Mutating a minibinder against the adhesin YadA

The starting design was an 85-residue helical minibinder that lay with its first and third helices against the β-strands of its target, the bacterial adhesin YadA.

Target sequence: MAAGRISKTSTDAINGSQLYAALEKNTIVNNNNTYNINRLENKMNRENKRLRAGVAGATATAGLPQAYTPGKSMVAAAVGGYRDQSALAVGASRITDNGKVILKLTGNVNTRGDFGGSVGAGYQW

Starting design: SKFRRAMRKIFKKVRKLIKTAMKYISDGDSDYLDEMSSILDEIEELAEKRQKAQEKGGATLREKIVIAIILQAVRILKVVVKRLQ

Co-folded model of the target and the binder:
Amino acid sequence: MAAGRISKTSTDAINGSQLYAALEKNTIVNNNNTYNINRLENKMNRENKRLRAGVAGATATAGLPQAYTPGKSMVAAAVGGYRDQSALAVGASRITDNGKVILKLTGNVNTRGDFGGSVGAGYQW
Amino acid sequence: SKFRRAMRKIFKKVRKLIKTAMKYISDGDSDYLDEMSSILDEIEELAEKRQKAQEKGGATLREKIVIAIILQAVRILKVVVKRLQ
Repeated sequence: MAAGRISKTSTDAINGSQLYAALEKNTIVNNNNTYNINRLENKMNRENKRLRAGVAGATATAGLPQAYTPGKSMVAAAVGGYRDQSALAVGASRITDNGKVILKLTGNVNTRGDFGGSVGAGYQW
Repeated sequence: SKFRRAMRKIFKKVRKLIKTAMKYISDGDSDYLDEMSSILDEIEELAEKRQKAQEKGGATLREKIVIAIILQAVRILKVVVKRLQ
């Protein structure tokens, strides 16, 4: 049986070889989609792990004590964790002699080998 | 990579340090301070080994900054533990 016309408006009969080719094309498309889904899932998992490590860094930084006495400086370190990730932080801070201003500088590193930091200032009265 | 492998080793010990510190805070047993000091020495050794390897070249600025921060954190923590002992 000769091949029928395949179109939105066709009423032709379709032979077995036409149906087989269409099904084979759908299988190829589905395989490509599965490959792409797996690749994106792996990328998403890696990025989520990187973000969790960043959160661990922020957690460690939040645990840093700071200077609390006018005219004094403090160096500090902290450890932190978030789920399966951990981090180390360091900080340095100083309160001015009159006690009104504090300055703080921080840095952190995490299990992924990334780093972050911050600077801060405060005024109290 | 050798940097990534070093990070895994270092942060495995950091997780152990966190657990030991939590036990010290809970129980107050000075044996935990000795354990913390030992873990910190191990972390410092690993980080110094990595830093020495970085001096031979091939390390990025990011990798150097990371090791420097680790070393500063460990050294500060060693001072704090020694003052508690």

From helix 1, binder F11 spread across target S86, A87, L88, V109, N110 and T111, while F3 and M7 met target G113. From helix 3, binder V66, I69, I70 and A73 covered a nonpolar patch formed by target L88, V109 and F115, and R62 made a salt bridge with target D114.

All structures and outcomes here were computed, and none was measured. Each design was made from the best one so far, called the parent, and compared with it. Mutations always refer to the binder.

The design F11->M/V66->A was predicted to bind about as tightly as the parent, which stayed in place. Methionine, long and flexible, kept most of the ring's neighbours, losing target L88 but adding a backbone hydrogen bond to S86. In helix 3, the smaller A66 left target V109 and F115 for G113, while binder I69 reached F115. These gains and losses may have balanced.

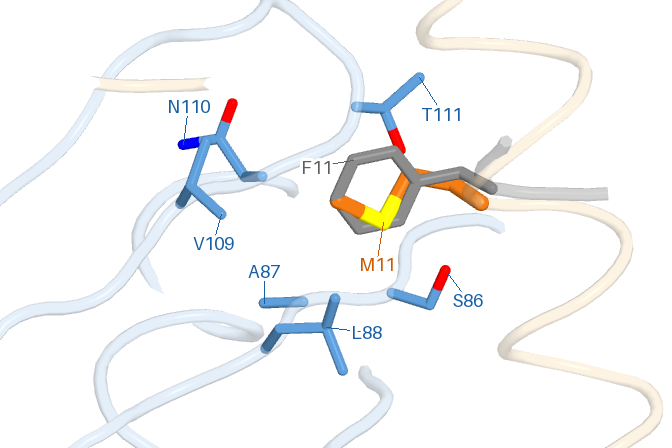
F11->M beside target S86, L88, V109 and T111, with the old side chain gray, the new one orange and target residues blue. In every panel, a dashed line is a polar contact in that particular model; some don't hold up in repeat predictions, and the text doesn't count them.

With F11->L/A73->Q, predicted binding was far weaker. The complex could not be modelled reliably, so there were no new contacts to read. In the parent, both positions touched target L88. A longer, polar glutamine may fit poorly against that leucine, but its effect could not be separated from the loss of the ring.

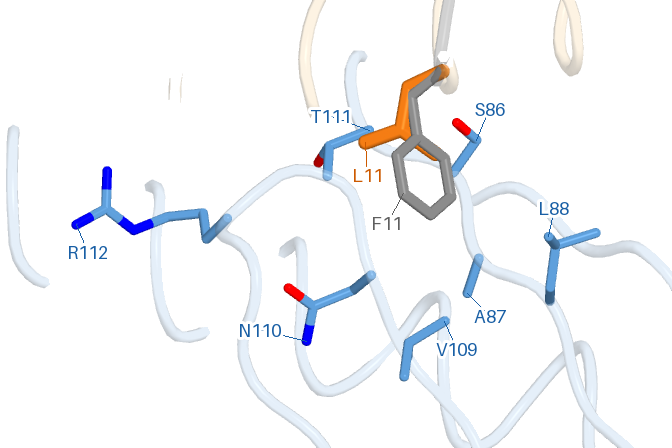
F11->L, laid onto the parent's pose, with target S86, L88, V109 and T111.

V66->N/A73->I gave a design predicted to bind more weakly. N66 hydrogen-bonded to the backbone of target G113 but gave up V109, and I73 extended from target L88 to A89 and V90. Meanwhile binder F3 and M7 lost target G113, and R62 lost F115. The new contacts may have come at the expense of the fit elsewhere.

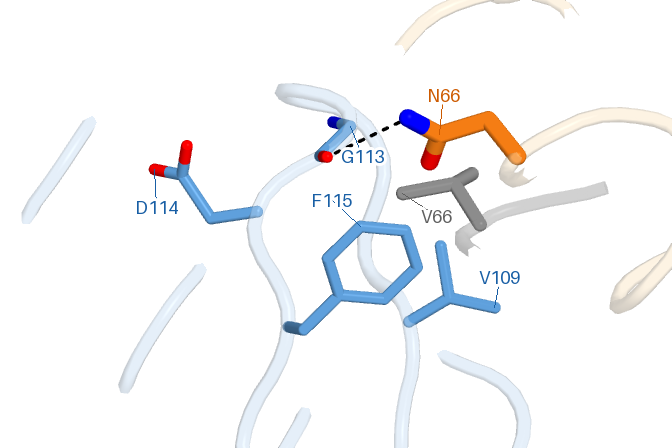
V66->N among target V109, G113, D114 and F115.

Weaker binding was also predicted for F3->D/V66->E. Near the start of helix 1, D3 found no lasting partner, and binder M7 came away from target G113. E66 touched target V109 and G113 but lost F115. A carboxylate is costly to strip of water, and one so near target D114 may also have been repelled.

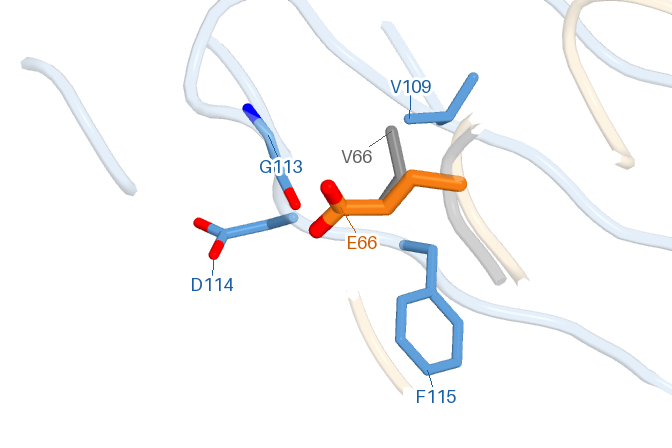
V66->E near target V109, G113, D114 and F115.

The F11->L/R62->I design was predicted to bind more weakly than the parent. Leucine retained only target S86 and T111 from the broad footprint of phenylalanine. I62 still touched target F115, but could supply neither arginine's salt bridge to D114 nor its hydrogen bond to the G113 backbone. Either loss could have mattered.

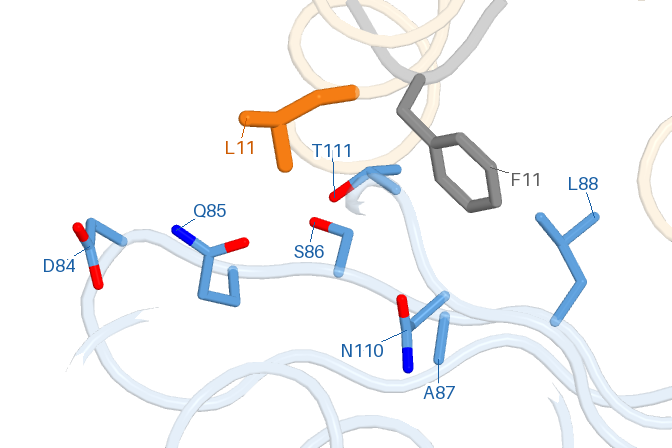
F11->L with target S86, A87, L88, N110 and T111.

For F11->S/I70->L, predicted binding was essentially unchanged, and the parent was kept. Serine surrendered most of the ring's packing but hydrogen-bonded to target S86 and T111, while binder R15 gained a hydrogen bond to the backbone of target D84. L70 kept target L88 and lost V109. Polar contacts apparently could stand in for bulk at position 11 in this setting.

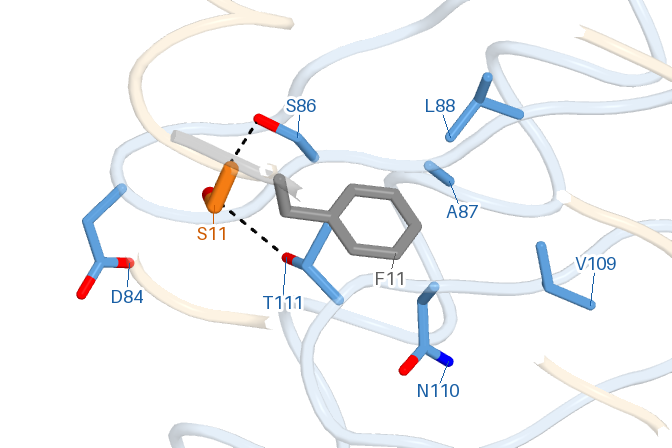
F11->S beside target D84, S86 and T111.

V66->A/Q72->I was predicted to bind more tightly and became the parent. In helix 3, Q72 had only grazed target V90, whereas isoleucine settled against it, a natural pairing of branched nonpolar side chains. As before, A66 met target G113 and binder I69 gained F115, although R62 lost its hydrogen bond to the target backbone. V66->A had already appeared in a neutral design, which hints that I72 helped, but neither mutation was tested alone.

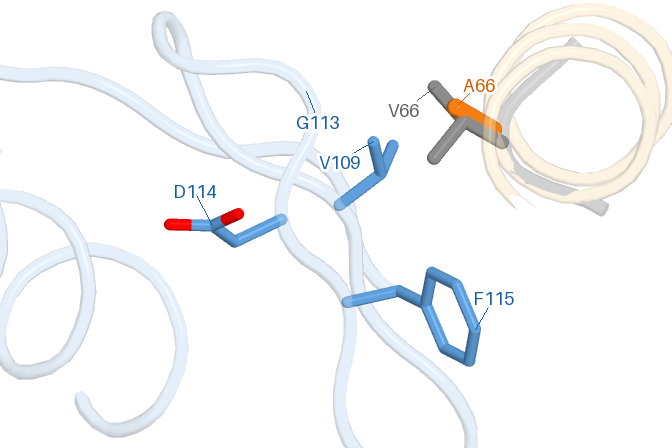
V66->A with target V109, G113, D114 and F115.

R4->M/A66->K produced a design predicted to bind far more weakly. In helix 1, M4 stayed against target R112, shedding both a like-charge pairing and a hydrogen bond to its backbone. K66 reached target V109, D114 and F115 and hydrogen-bonded to the G113 backbone, but binder I65 and I69 both lost F115. The long, charged lysine may have crowded out its nonpolar neighbours.

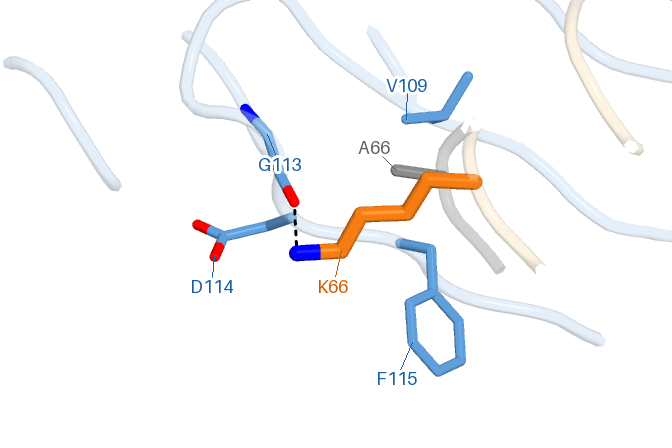
A66->K among target V109, G113, D114 and F115.

The model predicted weaker binding for R62->T/I69->E. Threonine kept target F115 but lost the salt bridge to D114. E69 hydrogen-bonded to the backbone of target N108 and touched V90, yet gave up F115, and binder I72 lost its hold on V90. A hydrogen bond was probably poor compensation for placing a charge on this nonpolar surface.

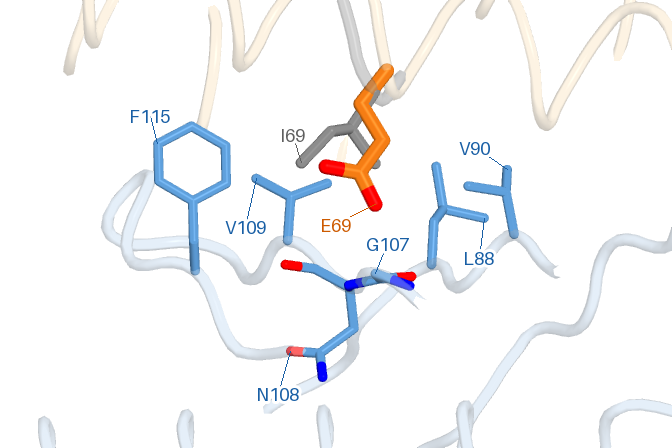
I69->E near target V90, N108, V109 and F115.

R15->S/I70->T was predicted to bind more tightly, and both mutations were carried forward. In helix 1, R15 had only brushed target D84 and S86, and serine likewise made little contact. T70, branched like isoleucine but smaller, kept target L88 and released V109. Binder F11 gained a backbone hydrogen bond to target S86. Trimming these side chains may have let the helices settle better, though the contacts did not clearly explain the gain.

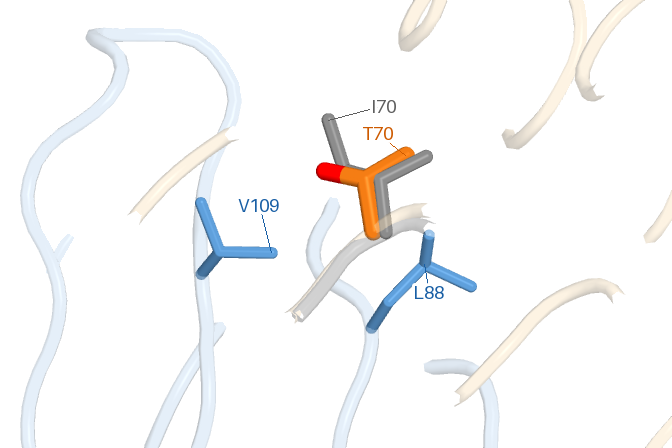
I70->T beside target L88 and V109.

With F11->A/T70->I, the design was predicted to bind much more weakly. Alanine touched only target T111, and the backbone hydrogen bond to S86 disappeared. The restored I70 met target V109 instead of L88. Since earlier parents had carried I70, the likelier cause was A11, which offered neither the surface of phenylalanine nor the hydroxyl of serine.

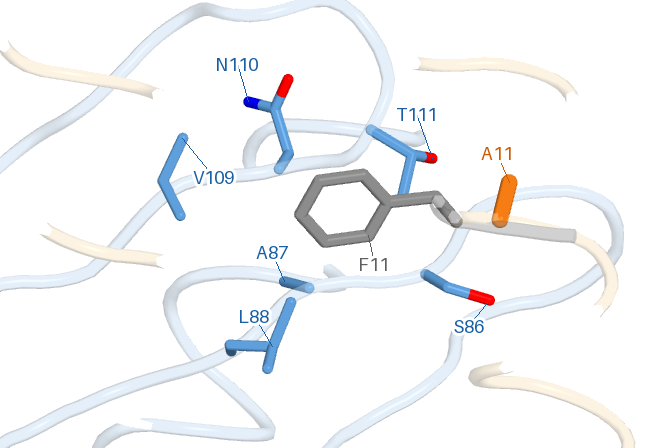
F11->A with target S86, L88, V109 and T111.

Predicted binding was far weaker for F11->I/A66->K, and no dependable arrangement of the complex emerged. Isoleucine, branched close to its backbone, may have been unable to cover the ring's site between target S86 and T111. Lysine at 66, where alanine had met target G113, had already featured in a large loss. Both mutations remained suspect.

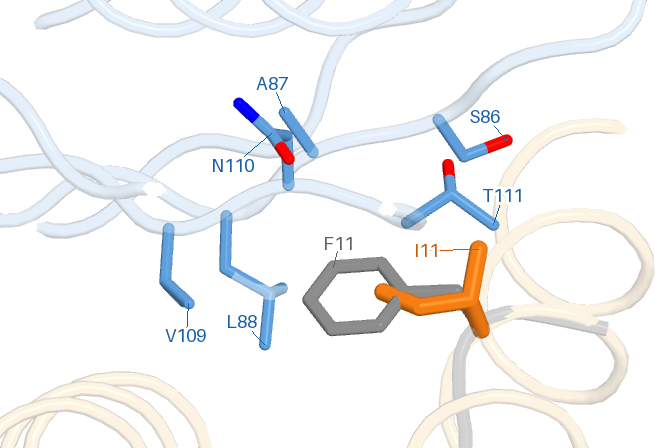
F11->I at the site formed by target S86, L88, V109 and T111.

The design F3->N/I69->S was predicted to bind far more weakly. N3 kept no consistent contact, and binder M7 again left target G113. Where I69 had spanned target N108, V109 and F115, serine only skimmed V109, and binder I72 lost target V90. These small polar replacements probably left nonpolar surface uncovered beneath both helices.

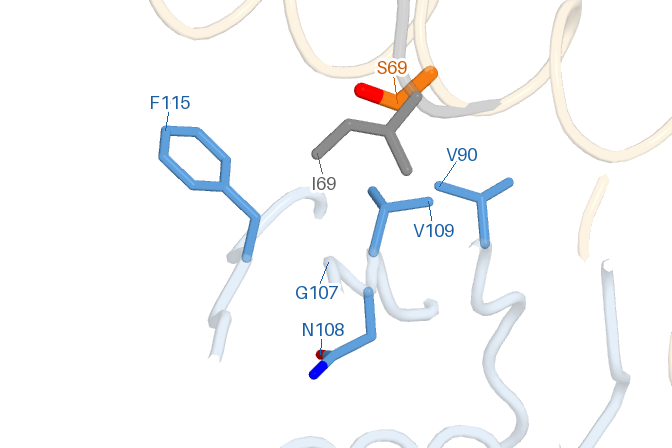
I69->S near target V90, N108, V109 and F115.

I69->L/L77->F was predicted to bind more weakly, although both residues stayed nonpolar. L69 held target V109 and F115 but lost N108. Further along helix 3, F77 extended from target A77 to A78 and V79. Isoleucine's particular shape may matter at 69, or the ring may have been too bulky at 77; the contacts did not settle which.

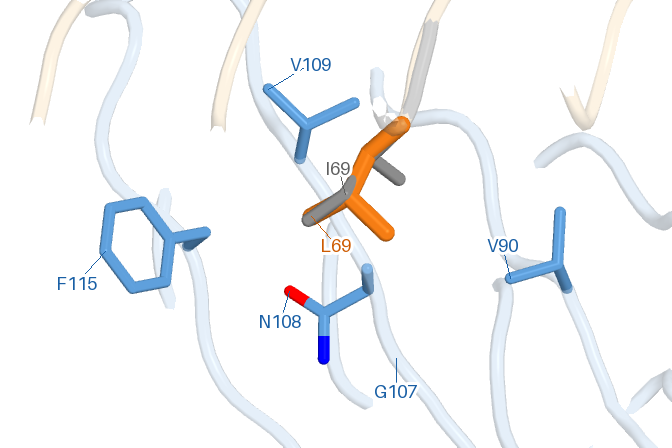
I69->L with target N108, V109 and F115.

Tighter binding was predicted for R4->M/I18->E, which became the parent. R4 had sat close to the similarly charged target R112, whereas neutral methionine could lie along that side chain without repulsion. E18 kept the isoleucine's contacts with target V79 and G80, so the contacts revealed no benefit there. Charge relief was a plausible explanation, though unproven. If it helped, K66 had presumably outweighed it in the earlier design carrying M4.

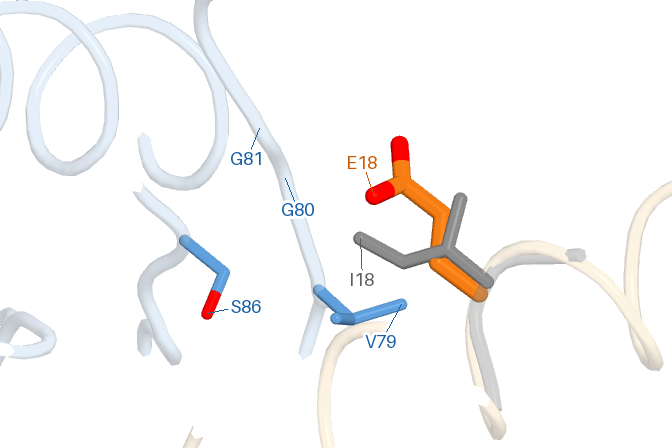
I18->E beside target V79, G80, G81 and S86.

E18->L/R62->K was predicted to bind more weakly. L18 touched the same target V79 and G80, and K62 touched F115 just as arginine had; in this parent, R62 no longer formed its salt bridge. Binder S15 gained a hydrogen bond to target S86, while V14 lost target V79. These small shifts left the decline largely unexplained.

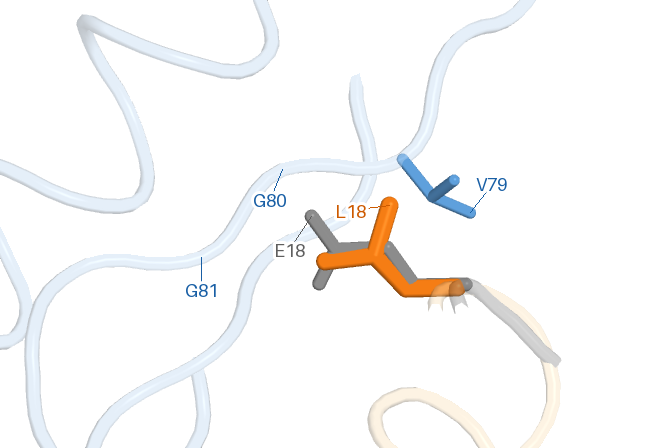
E18->L with target V79, G80 and G81.

For R62->V/T70->F, predicted binding was much weaker. Valine preserved the contact with target F115, and F70 pressed against target L88 and V109, which threonine only grazed in this parent. However, binder F11 lost target V109 and its backbone hydrogen bond to S86, and M7 lost target G113. The added ring may have competed with F11 for room and displaced helix 1.

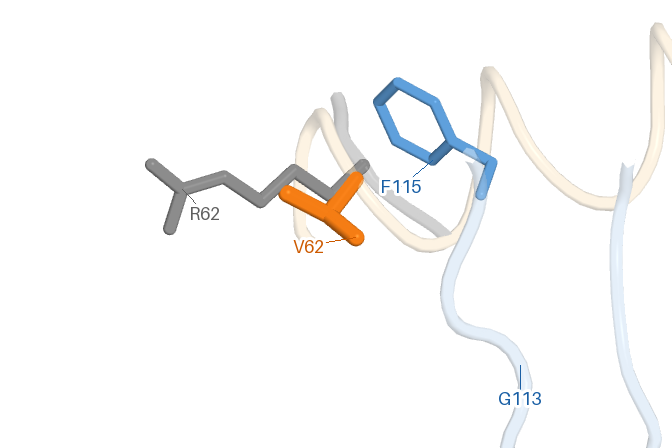
R62->V near target G113 and F115.

The best design overall carried R4->M/R15->S/I18->E/V66->A/I70->T/Q72->I. It was predicted to bind far more tightly than the starting design, with a confidently modelled interface.

Final design: SKFMRAMRKIFKKVSKLEKTAMKYISDGDSDYLDEMSSILDEIEELAEKRQKAQEKGGATLREKIAIAITLIAVRILKVVVKRLQ

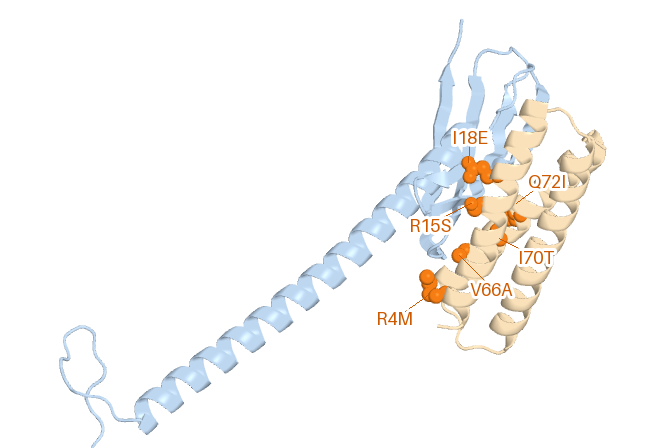
The whole final complex, with the target pale blue, the binder pale orange and side chains that differ from the start as orange spheres.

For this target, the predictions favored close nonpolar coverage of the strands, although paired mutations make each single-position preference an inference. In helix 3, that meant I69 over target N108, V109 and F115, I72 against V90, and a small A73 at L88, with binder I65, I76 and L77 completing the face. Small residues suited positions 66 and 70, where the best design had alanine and threonine. Arginine was favored at 62, as every design replacing it was predicted to bind more weakly.

In helix 1, the predictions favored F11 spanning target S86 to L88 and V109 to T111. Methionine and serine appeared tolerable there, whereas leucine, isoleucine and alanine occurred only in designs with weaker predicted binding. Binder F3 and M7 at target G113, neutral M4 beside R112, a small S15, and V14 and E18 at V79 rounded out the preferred surface. The things to avoid were charged or polar residues at 3, 66 and 69, and added bulk at 70 or 73, since new contacts often cost a neighbour its own.